User: The target is an OmpH family outer membrane protein from Prevotellaceae, and the binder is a nanobody.
Target sequence: MKKIFLALMLLAPMAMQAQKIGCVDYDAVAQNLPEFAKAQGDLQALAKQKDNELQEMFTEYQRKAEEYDKTKSTMNATKQQETEQALIELQQKITQARQDAEQELAKEQQDKLTPIQSKVAKAIENVGNNGKYSLIVMKGSMPFISSTLVTDVTSECKTEVLKLK
Starting nanobody, the first baseline, numbered sequentially along the chain: DVQLVESGGGLVQAGGSLGLSCAASGTKYAFNDMGWYRQAPGKQREMVATSDVFGTTNYADSAKGRFTISRDNAKNTVYLQMNSLKPEDTAVYYCNYRAKPLFSSPKDYWGQGTQVTVSS

Backbone model:
């Protein structure tokens, strides 16, 4: 009797604990912020401005190259060399200006997106803590994510991110 | 959108010559590469020759010394002069326009291709 009671008492409190795992579409949460659309618009406007400046420089290069082609047969060798060197120098200036524009745009993108990334990270952290999640993974980061055992918290994160300052 | 219109191609005897041309329309990209690729039956498409807007060229080893690429930026047109043609040059030749926008990934546009056949 005592040994049977102890065995039954040891089996009675078998409770299973499950890890609560979520997944999130990070890009969808970031894109839900109004400042994301503003950052994209500001970057596109800057890129267009830089592209227009480069196009003007290329148009001037093309004009000078075409004029040289028309007139080079009437130039002596010294004038040909001077004109060709000036075209090479203009090409180098245009190439450098494009590289500088690319670097400026990359820096501006980082500066505008970093605070957005911080807000998204905080929103995911808040949703994870409030929902008692052990782990939230990014969608597409894993070969398999269960659609039934992993909770998609994207909608909750979209709502949370809008509350943050 | 960029549209490409190819011309040239056809049948030629080994040792002969052909000229290909390709005109691009619908482009506002200051920086772009234009060029020619080819695909023989059962093989992957391969680069033959390319040119940037400044006239800097790149040739496949198989084309060096025989093929000459040139371009007319005012007409947005690229040319491939092919000399000393060999039977192994038989392929469909495709015009390529590679748009290089400042703040976006490069984008490739392709022509429909023109058949070049070199008989022995």
């Amino acid at each position: 009797m005592k040994k049977i009671f102890l065995a039954l008492m040891l089996l009675a409190p078998m409770a299973m604990q499950a890890q609560k795992i979520g997944c999130v579409d990070y890009d969808a949460v970031a894109q839900n912020l109004p400042e994301f659309a503003k950052a994209q618009g500001d970057l596109q406007a800057l890129a267009k401005q830089k592209d227009n400046e480069l196009q003007e420089m290329f148009t001037e290069y093309q004009r000078k190259a075409e004029e040289y082609d028309k007139t080079k047969s009437t130039m002596n060798a010294t004038k040909q060399q001077e004109t060709e060197q000036a075209l090479i120098e203009l090409q180098q200036k245009i190439t450098q200006a494009r590289q500088d524009a690319e670097q400026e745009l990359a820096k501006e993108q980082q500066d505008k997106l970093t605070p957005i990334q911080s807000k998204v990270a905080k929103a995911i952290e808040n949703v994870g803590n409030n929902g008692k999640y052990s782990l939230i993974v990014m969608k597409g980061s894993m070969p398999f994510i269960s659609s039934t055992l992993v909770t998609d918290v994207t909608s909750e994160c979209k709502t949370e991110v809008l509350k943050l300052k | 959108d960029v549209q490409l219109v190819e011309s040239g191609g056809g049948l030629v005897q080994a040792g002969g010559s052909l000229g290909l041309s390709c005109a691009a329309s619908g482009t506002k990209y200051a920086f772009n590469d234009m060029g020619w690729y080819r695909q023989a039956p059962g093989k992957q498409r391969e680069m033959v020759a390319t040119s940037d807007v400044f006239g800097t060229t790149n040739y496949a080893d198989s084309a060096k010394g025989r093929f000459t690429i040139s371009r007319d930026n005012a007409k947005n047109t690229v040319y491939l002069q092919m000399n000393s043609l060999k039977p192994e040059d038989t392929a469909v030749y495709y015009c390529n326009y590679r748009a290089k926008p400042l703040f976006s990934s490069p984008k490739d546009y392709w022509g429909q291709g023109t058949q070049v056949t070199v008989s022995s």
Structures and outcomes here are all computed, so any change in binding is a prediction and not a measurement. Take a variant with three mutations, F31N in CDR1 plus V53S and T56S in CDR2. How does it do?

Advisor: It comes out behind in the prediction, so the baseline stays as it is. In the baseline, the binder's Phe31 lies against the target's Leu54, Ile94 and Arg98, and its Val53 touches the target's Phe58. Thr56 has no lasting contact. The model can't place any of the three new side chains reliably. A likely reason is that small polar groups replace greasy ones beside a largely greasy patch, though the three mutations can't be separated.

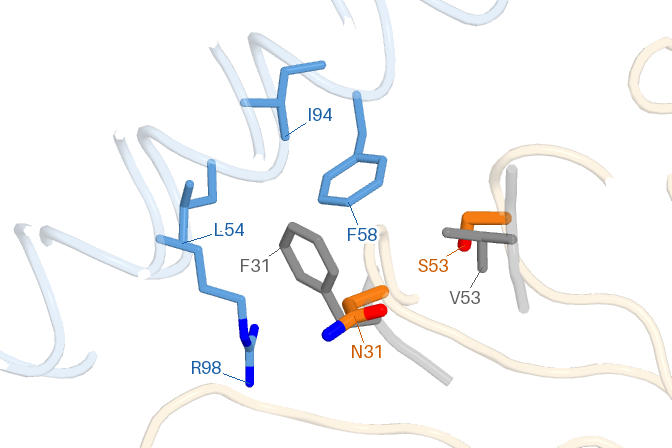
Close-up of F31N and V53S, with the old side chains in gray, the new ones in orange and the target's Leu54, Phe58, Ile94 and Arg98 in blue. Throughout, dashed lines are the polar contacts of just the one model drawn; only those that persist from model to model count as bonds in the text.

User: What if position 31 changes alone, with F31K?

Advisor: Computed binding goes down by a large margin, and the baseline holds. This variant isolates the position: losing Phe31 is costly when Lys takes its place. The aromatic ring sat against the target's Leu54, Ile94 and Arg98, while the new side chain has no dependable position. Lys probably suits this spot badly because it brings a positive charge close to greasy residues and to Arg98, which is positive too.

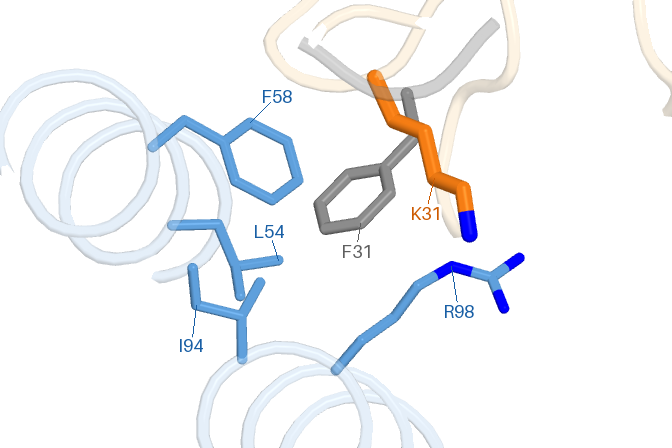
Close-up of F31K with the target's Leu54, Phe58, Ile94 and Arg98.

User: Now a variant that keeps everything greasy: A30M in CDR1, with V53A and F54L in CDR2.

Advisor: The modelled interaction gets weaker, so this one isn't carried forward either. The baseline's Ala30 rests on the target's Gln55, Val53 on Phe58, and Phe54 on Phe58, Tyr61, Gln91 and Ile94. None of the replacements is placed with confidence. Leu is smaller than Phe and has no aromatic ring, which may matter next to the target's Phe58 and Tyr61, but the fault could equally lie with A30M or V53A.

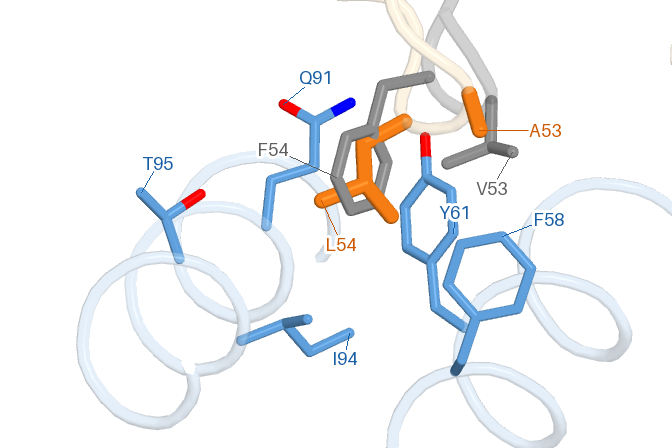
Close-up of V53A and F54L with the target's Phe58, Tyr61, Gln91, Ile94 and Thr95.

User: Then keep the ring at position 54. How about F54Y, joined by K100R and P101V in CDR3?

Advisor: This variant is predicted to destabilize the complex strongly, and the baseline is unchanged. Tyr54 keeps an aromatic ring but adds a hydroxyl, which may sit poorly where Phe54 met the target's Phe58 and Ile94. In CDR3, Lys100 made a hydrogen bond to the target's Arg98 through its backbone, and Pro101 had only a marginal contact with that same Arg. The new residues have no trustworthy placement, and the prediction doesn't say which mutation does the harm.

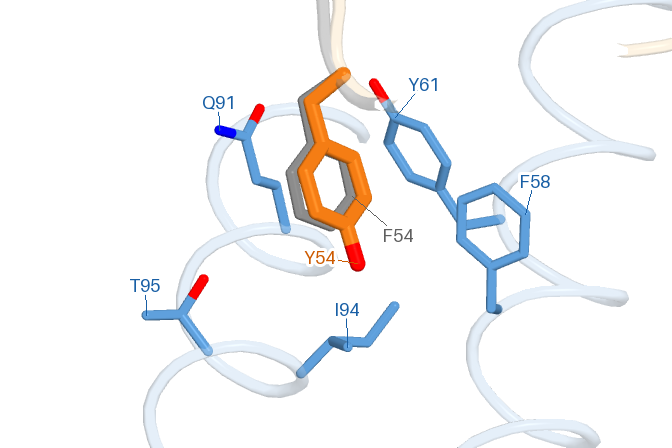
Close-up of F54Y, laid onto the earlier design's pose, with the target's Phe58, Tyr61, Gln91, Ile94 and Thr95.

User: Next is a single mutation in CDR3, L102G.

Advisor: Predicted affinity decreases sharply, so Leu102 stays in the baseline. That side chain touches more of the target than any other in the binder: Lys50, Asp51, Leu54, Arg98, Ala101, Glu102 and Leu105. Gly has no side chain to fill that space, which is the likely reason for the loss, and the model no longer finds a clear position for the residue.

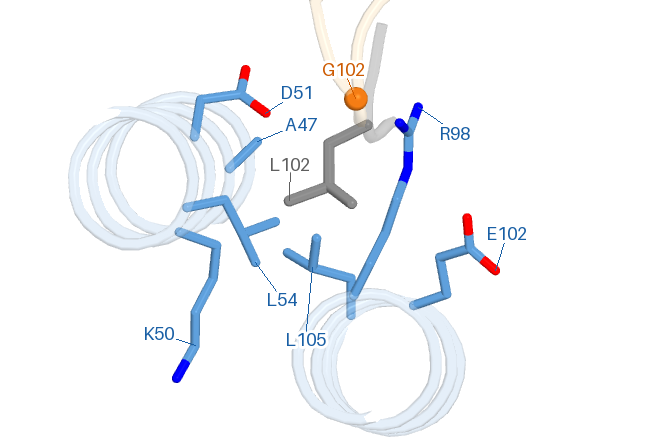
Close-up of L102G with the target's Ala47, Lys50, Asp51, Leu54, Arg98, Glu102 and Leu105.

User: On either side of it, what do K100Y and F103T do together?

Advisor: The pair comes out ahead in the prediction and becomes the new baseline. Tyr100 keeps the backbone hydrogen bond to the target's Arg98. Phe103 had reached the target's Leu43, Ala47, Leu105 and Gln109, whereas Thr103 touches only Leu105. The gains appear in CDR1, where Ala30 forms a backbone hydrogen bond to the target's Asp51 and both Ala30 and Phe31 now meet Phe58. Those new contacts may outweigh the ones lost at 103, but credit can't be divided between the two mutations.

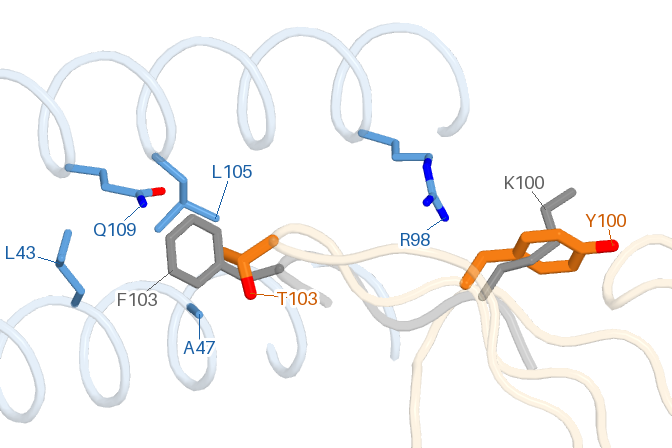
Close-up of K100Y and F103T with the target's Leu43, Ala47, Arg98, Leu105 and Gln109.

User: On that new baseline, try F31Y with L102K.

Advisor: Computed binding drops a long way, and the baseline stays put. Phe31 now lies on the target's Leu54, Phe58, Ile94 and Arg98, and Leu102 on Lys50, Asp51, Leu54, Ala101 and Leu105. Both replacements lack a settled position. Lys102 would put a positive charge near the target's Lys50, a plausible source of repulsion, although F31Y may contribute as well.

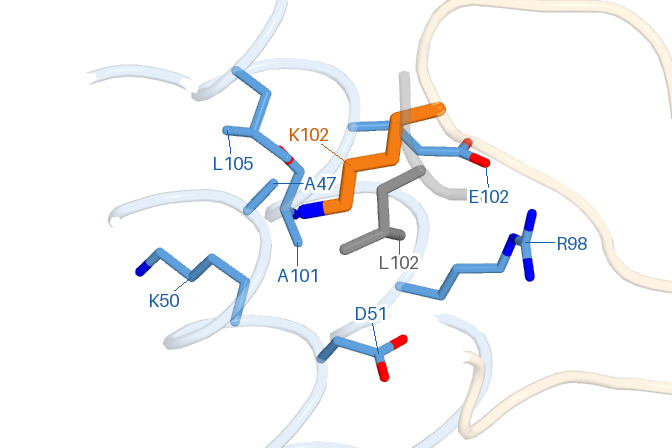
Close-up of L102K, laid onto the earlier design's pose, with the target's Ala47, Lys50, Asp51, Arg98, Ala101, Glu102 and Leu105.

User: What about swapping both aromatic residues for aliphatic ones, F31L and F54I?

Advisor: The modelled interaction becomes much weaker, so both Phe residues remain. They share the target's Phe58 and Ile94, with Phe31 also on Leu54 and Arg98, and Phe54 also on Tyr61 and Gln91. Leu and Ile are still greasy, so greasiness alone doesn't seem to be enough. The loss of the flat aromatic rings is a reasonable suspect, though the two positions change together.

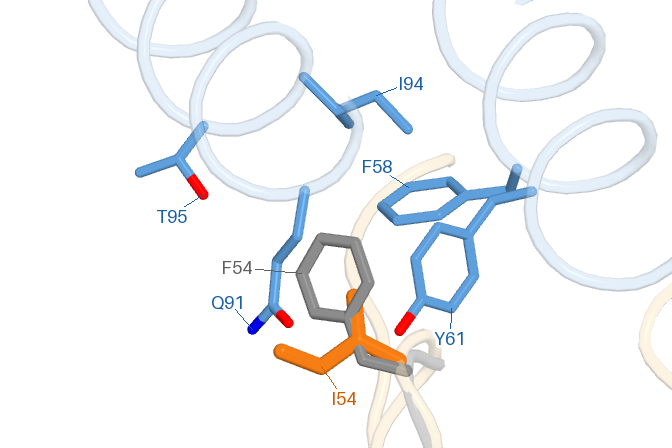
Close-up of F54I, laid onto the earlier design's pose, with the target's Phe58, Tyr61, Gln91, Ile94 and Thr95.

User: And a variant that touches all three of those greasy positions: F31Q, F54S and L102V?

Advisor: It falls far behind in the prediction, and the baseline survives intact. Gln31 and Ser54 put polar groups where rings had covered the target's Leu54, Phe58 and Ile94. Val102 stays greasy but is shorter than Leu, so it may fill less of the space beside the target's Leu54 and Leu105. None of the three is placed reliably, and their shares of the loss are unknown.

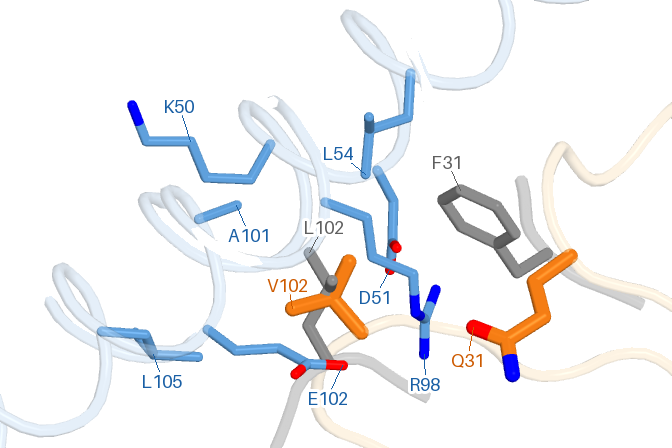
Close-up of F31Q and L102V with the target's Lys50, Asp51, Leu54, Arg98, Ala101, Glu102 and Leu105.

User: Consider acidic residues: Y29D in CDR1 and Y100D in CDR3, together with F54N.

Advisor: That combination is predicted to destabilize the complex severely, so it is dropped. Tyr29 only grazes the target's Asp51 and Gln55, and an Asp there would bring a negative charge near another one. F54N also swaps a ring for a small polar group. At 100, a negative charge near the target's Arg98 might have been expected to help, yet the variant as a whole does badly and no new side chain has a clear position.

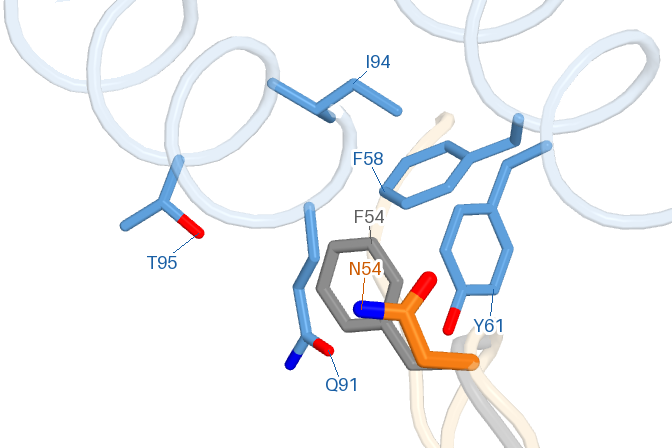
Close-up of F54N, laid onto the earlier design's pose, with the target's Phe58, Tyr61, Gln91, Ile94 and Thr95.

User: Back to position 102 alone, with L102Q?

Advisor: Predicted affinity takes a large fall, and Leu102 is kept. Gln is about as long as Leu but polar, so length alone doesn't rescue the position. Leu102 sits among the target's Lys50, Asp51, Leu54, Ala101 and Leu105. Charged neighbors might seem to welcome a polar group, but the greasy contacts probably matter more.

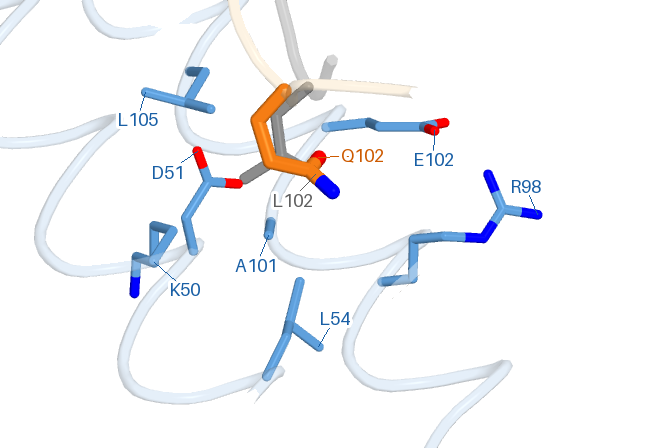
Close-up of L102Q with the target's Lys50, Asp51, Leu54, Arg98, Ala101, Glu102 and Leu105.

User: And K28L, a single mutation at the start of CDR1?

Advisor: Computed binding goes up, and Leu28 joins the baseline. Lys28 had only a passing contact with the target's Asp51 and Gln55, and Leu28 makes a backbone hydrogen bond to Gln55. Since the backbone makes that bond, the contacts don't show why a Leu side chain should be better than Lys.

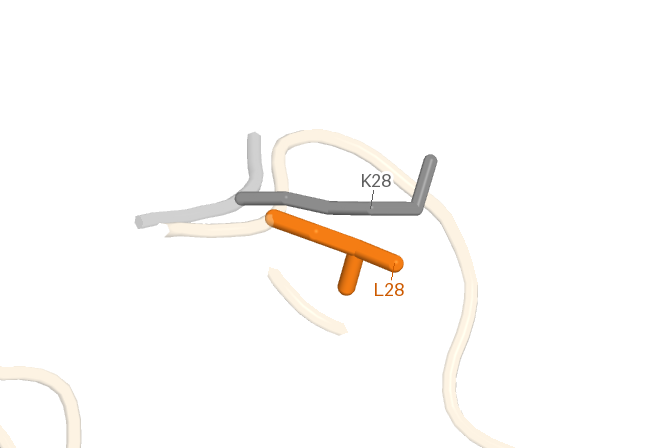
Close-up of K28L, where no target residue is close enough to be drawn.

User: With Leu28 in place, take V53Q and G55K in CDR2 plus T103G in CDR3.

Advisor: The modelled interaction gets stronger, and all three mutations enter the baseline. Gln53 still rests on the target's Phe58, as Val53 did. Lys55 reaches the target's Gln62 only lightly, where Gly55 had no steady contact. Gly103 gives up the touch on Leu105 but gains a backbone hydrogen bond to the target's Glu102, which Leu102 now also contacts. The CDR3 changes may explain much of the gain, but no single mutation is isolated.

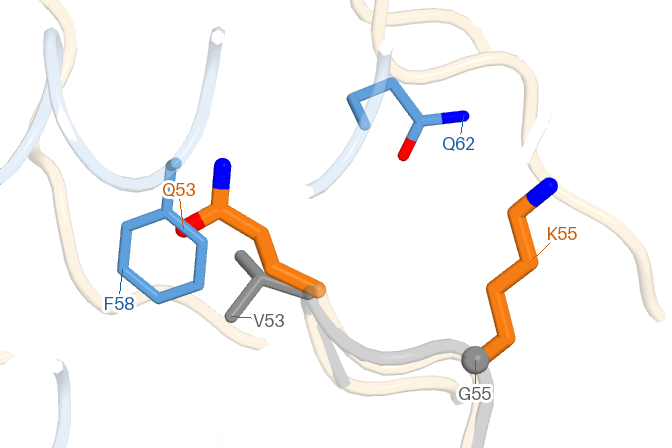
Close-up of V53Q and G55K with the target's Phe58 and Gln62.

User: In CDR1, how do Y29H and A30Y fare together?

Advisor: Badly: the variant lands far behind in the prediction, and the baseline doesn't change. Tyr30 still hydrogen-bonds to the target's Asp51 and still meets Leu54, Gln55 and Phe58. His29, however, has no steady contact, Leu28 loses its hydrogen bond to Gln55, and Phe31 comes away from Phe58. A bulky Tyr in place of small Ala30 may crowd its neighbors, though Y29H could share the blame.

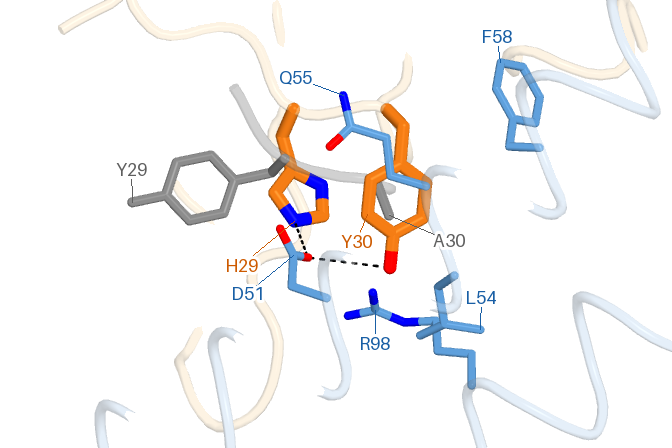
Close-up of Y29H and A30Y with the target's Asp51, Leu54, Gln55, Phe58 and Arg98.

User: Then Y100Q with L102K in CDR3?

Advisor: This pair is predicted to weaken binding greatly, so Tyr100 and Leu102 both stay. Tyr100 supplies the backbone hydrogen bond to the target's Arg98, and Leu102 again touches Arg98 and Glu102 as well as its greasy neighbors. Neither replacement finds a dependable position. Lys102 would again set a positive charge near the target's Lys50 and Arg98, a likely problem, but the part played by Y100Q is unclear.

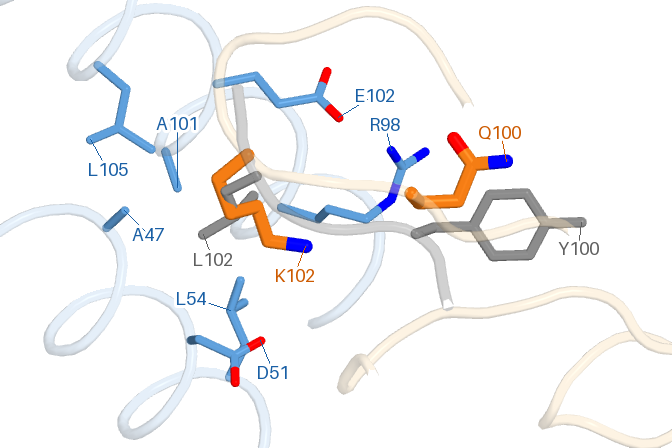
Close-up of Y100Q and L102K with the target's Ala47, Asp51, Leu54, Arg98, Ala101, Glu102 and Leu105.

User: Between those two sits Pro101. What does P101D do by itself?

Advisor: Predicted affinity decreases by a wide margin, and Pro101 is retained. In the baseline its backbone hydrogen-bonds to the target's Arg98. Asp101 has no steady contact, despite a charge opposite to that of Arg98. Tyr100 moves onto Arg98, but Ala30 loses its hydrogen bond to Asp51, and both Ala30 and Phe31 lose Phe58. The damage therefore reaches CDR1, and the contacts alone don't say how.

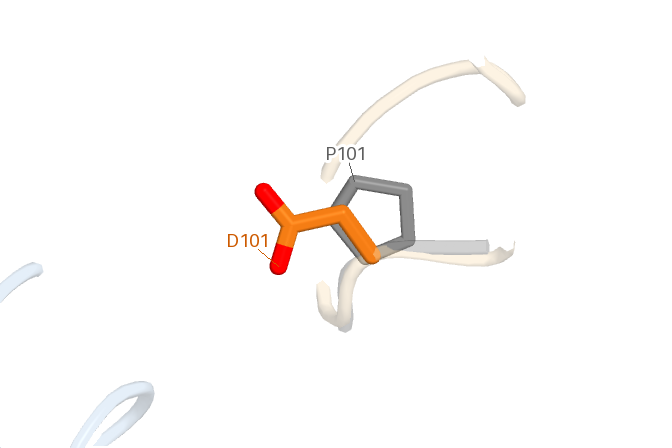
Close-up of P101D, where no target residue is close enough to be drawn.

User: Which design stands at the end?

Advisor: The baseline formed by V53Q, G55K and T103G is the best overall. Relative to the start it carries K28L, V53Q, G55K, K100Y and F103G, and its computed binding is far stronger. Whether it really binds is unknown.
Final nanobody: DVQLVESGGGLVQAGGSLGLSCAASGTLYAFNDMGWYRQAPGKQREMVATSDQFKTTNYADSAKGRFTISRDNAKNTVYLQMNSLKPEDTAVYYCNYRAYPLGSSPKDYWGQGTQVTVSS

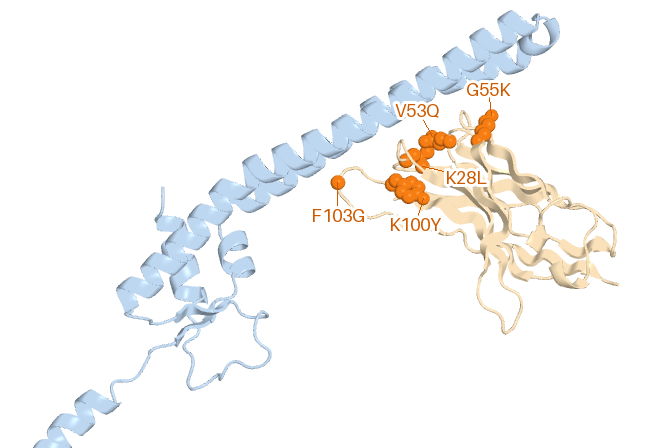
The whole final complex, with the target in pale blue, the binder in pale orange and the side chains that differ from the start as orange spheres.

User: So what does this target want from a binder?

Advisor: The predictions favor a greasy core on the binder, held in place by backbone hydrogen bonds. Leu102 is the clearest case: Gly and Gln each fail there alone, and variants with Lys or Val fail too. It calls for a side chain that is both greasy and long enough to reach the target's Leu54, Ala101 and Leu105.

Phe is favored at 31 and 54, against the target's Phe58 and Ile94. Lys at 31 fails alone. The other replacements at 31, and all of those at 54, were tried only in combinations, so the case for Phe there is strong but less direct.

Around this core, Pro101 is worth keeping, since Asp fails there alone, and Leu28 is favored over Lys. Small Ala30 looks suitable, while Met and Tyr appear only in losing combinations. Tyr100 and Gly103 belong to winning combinations, so their separate value is uncertain, but position 103 evidently doesn't need a large side chain. Gln53 and Lys55 are compatible with strong predicted binding, without proof that either one drives it.

What to avoid, on these predictions, is a positive charge at 31, a polar or missing side chain at 102, and the assumption that an acidic residue near the target's Arg98 will help.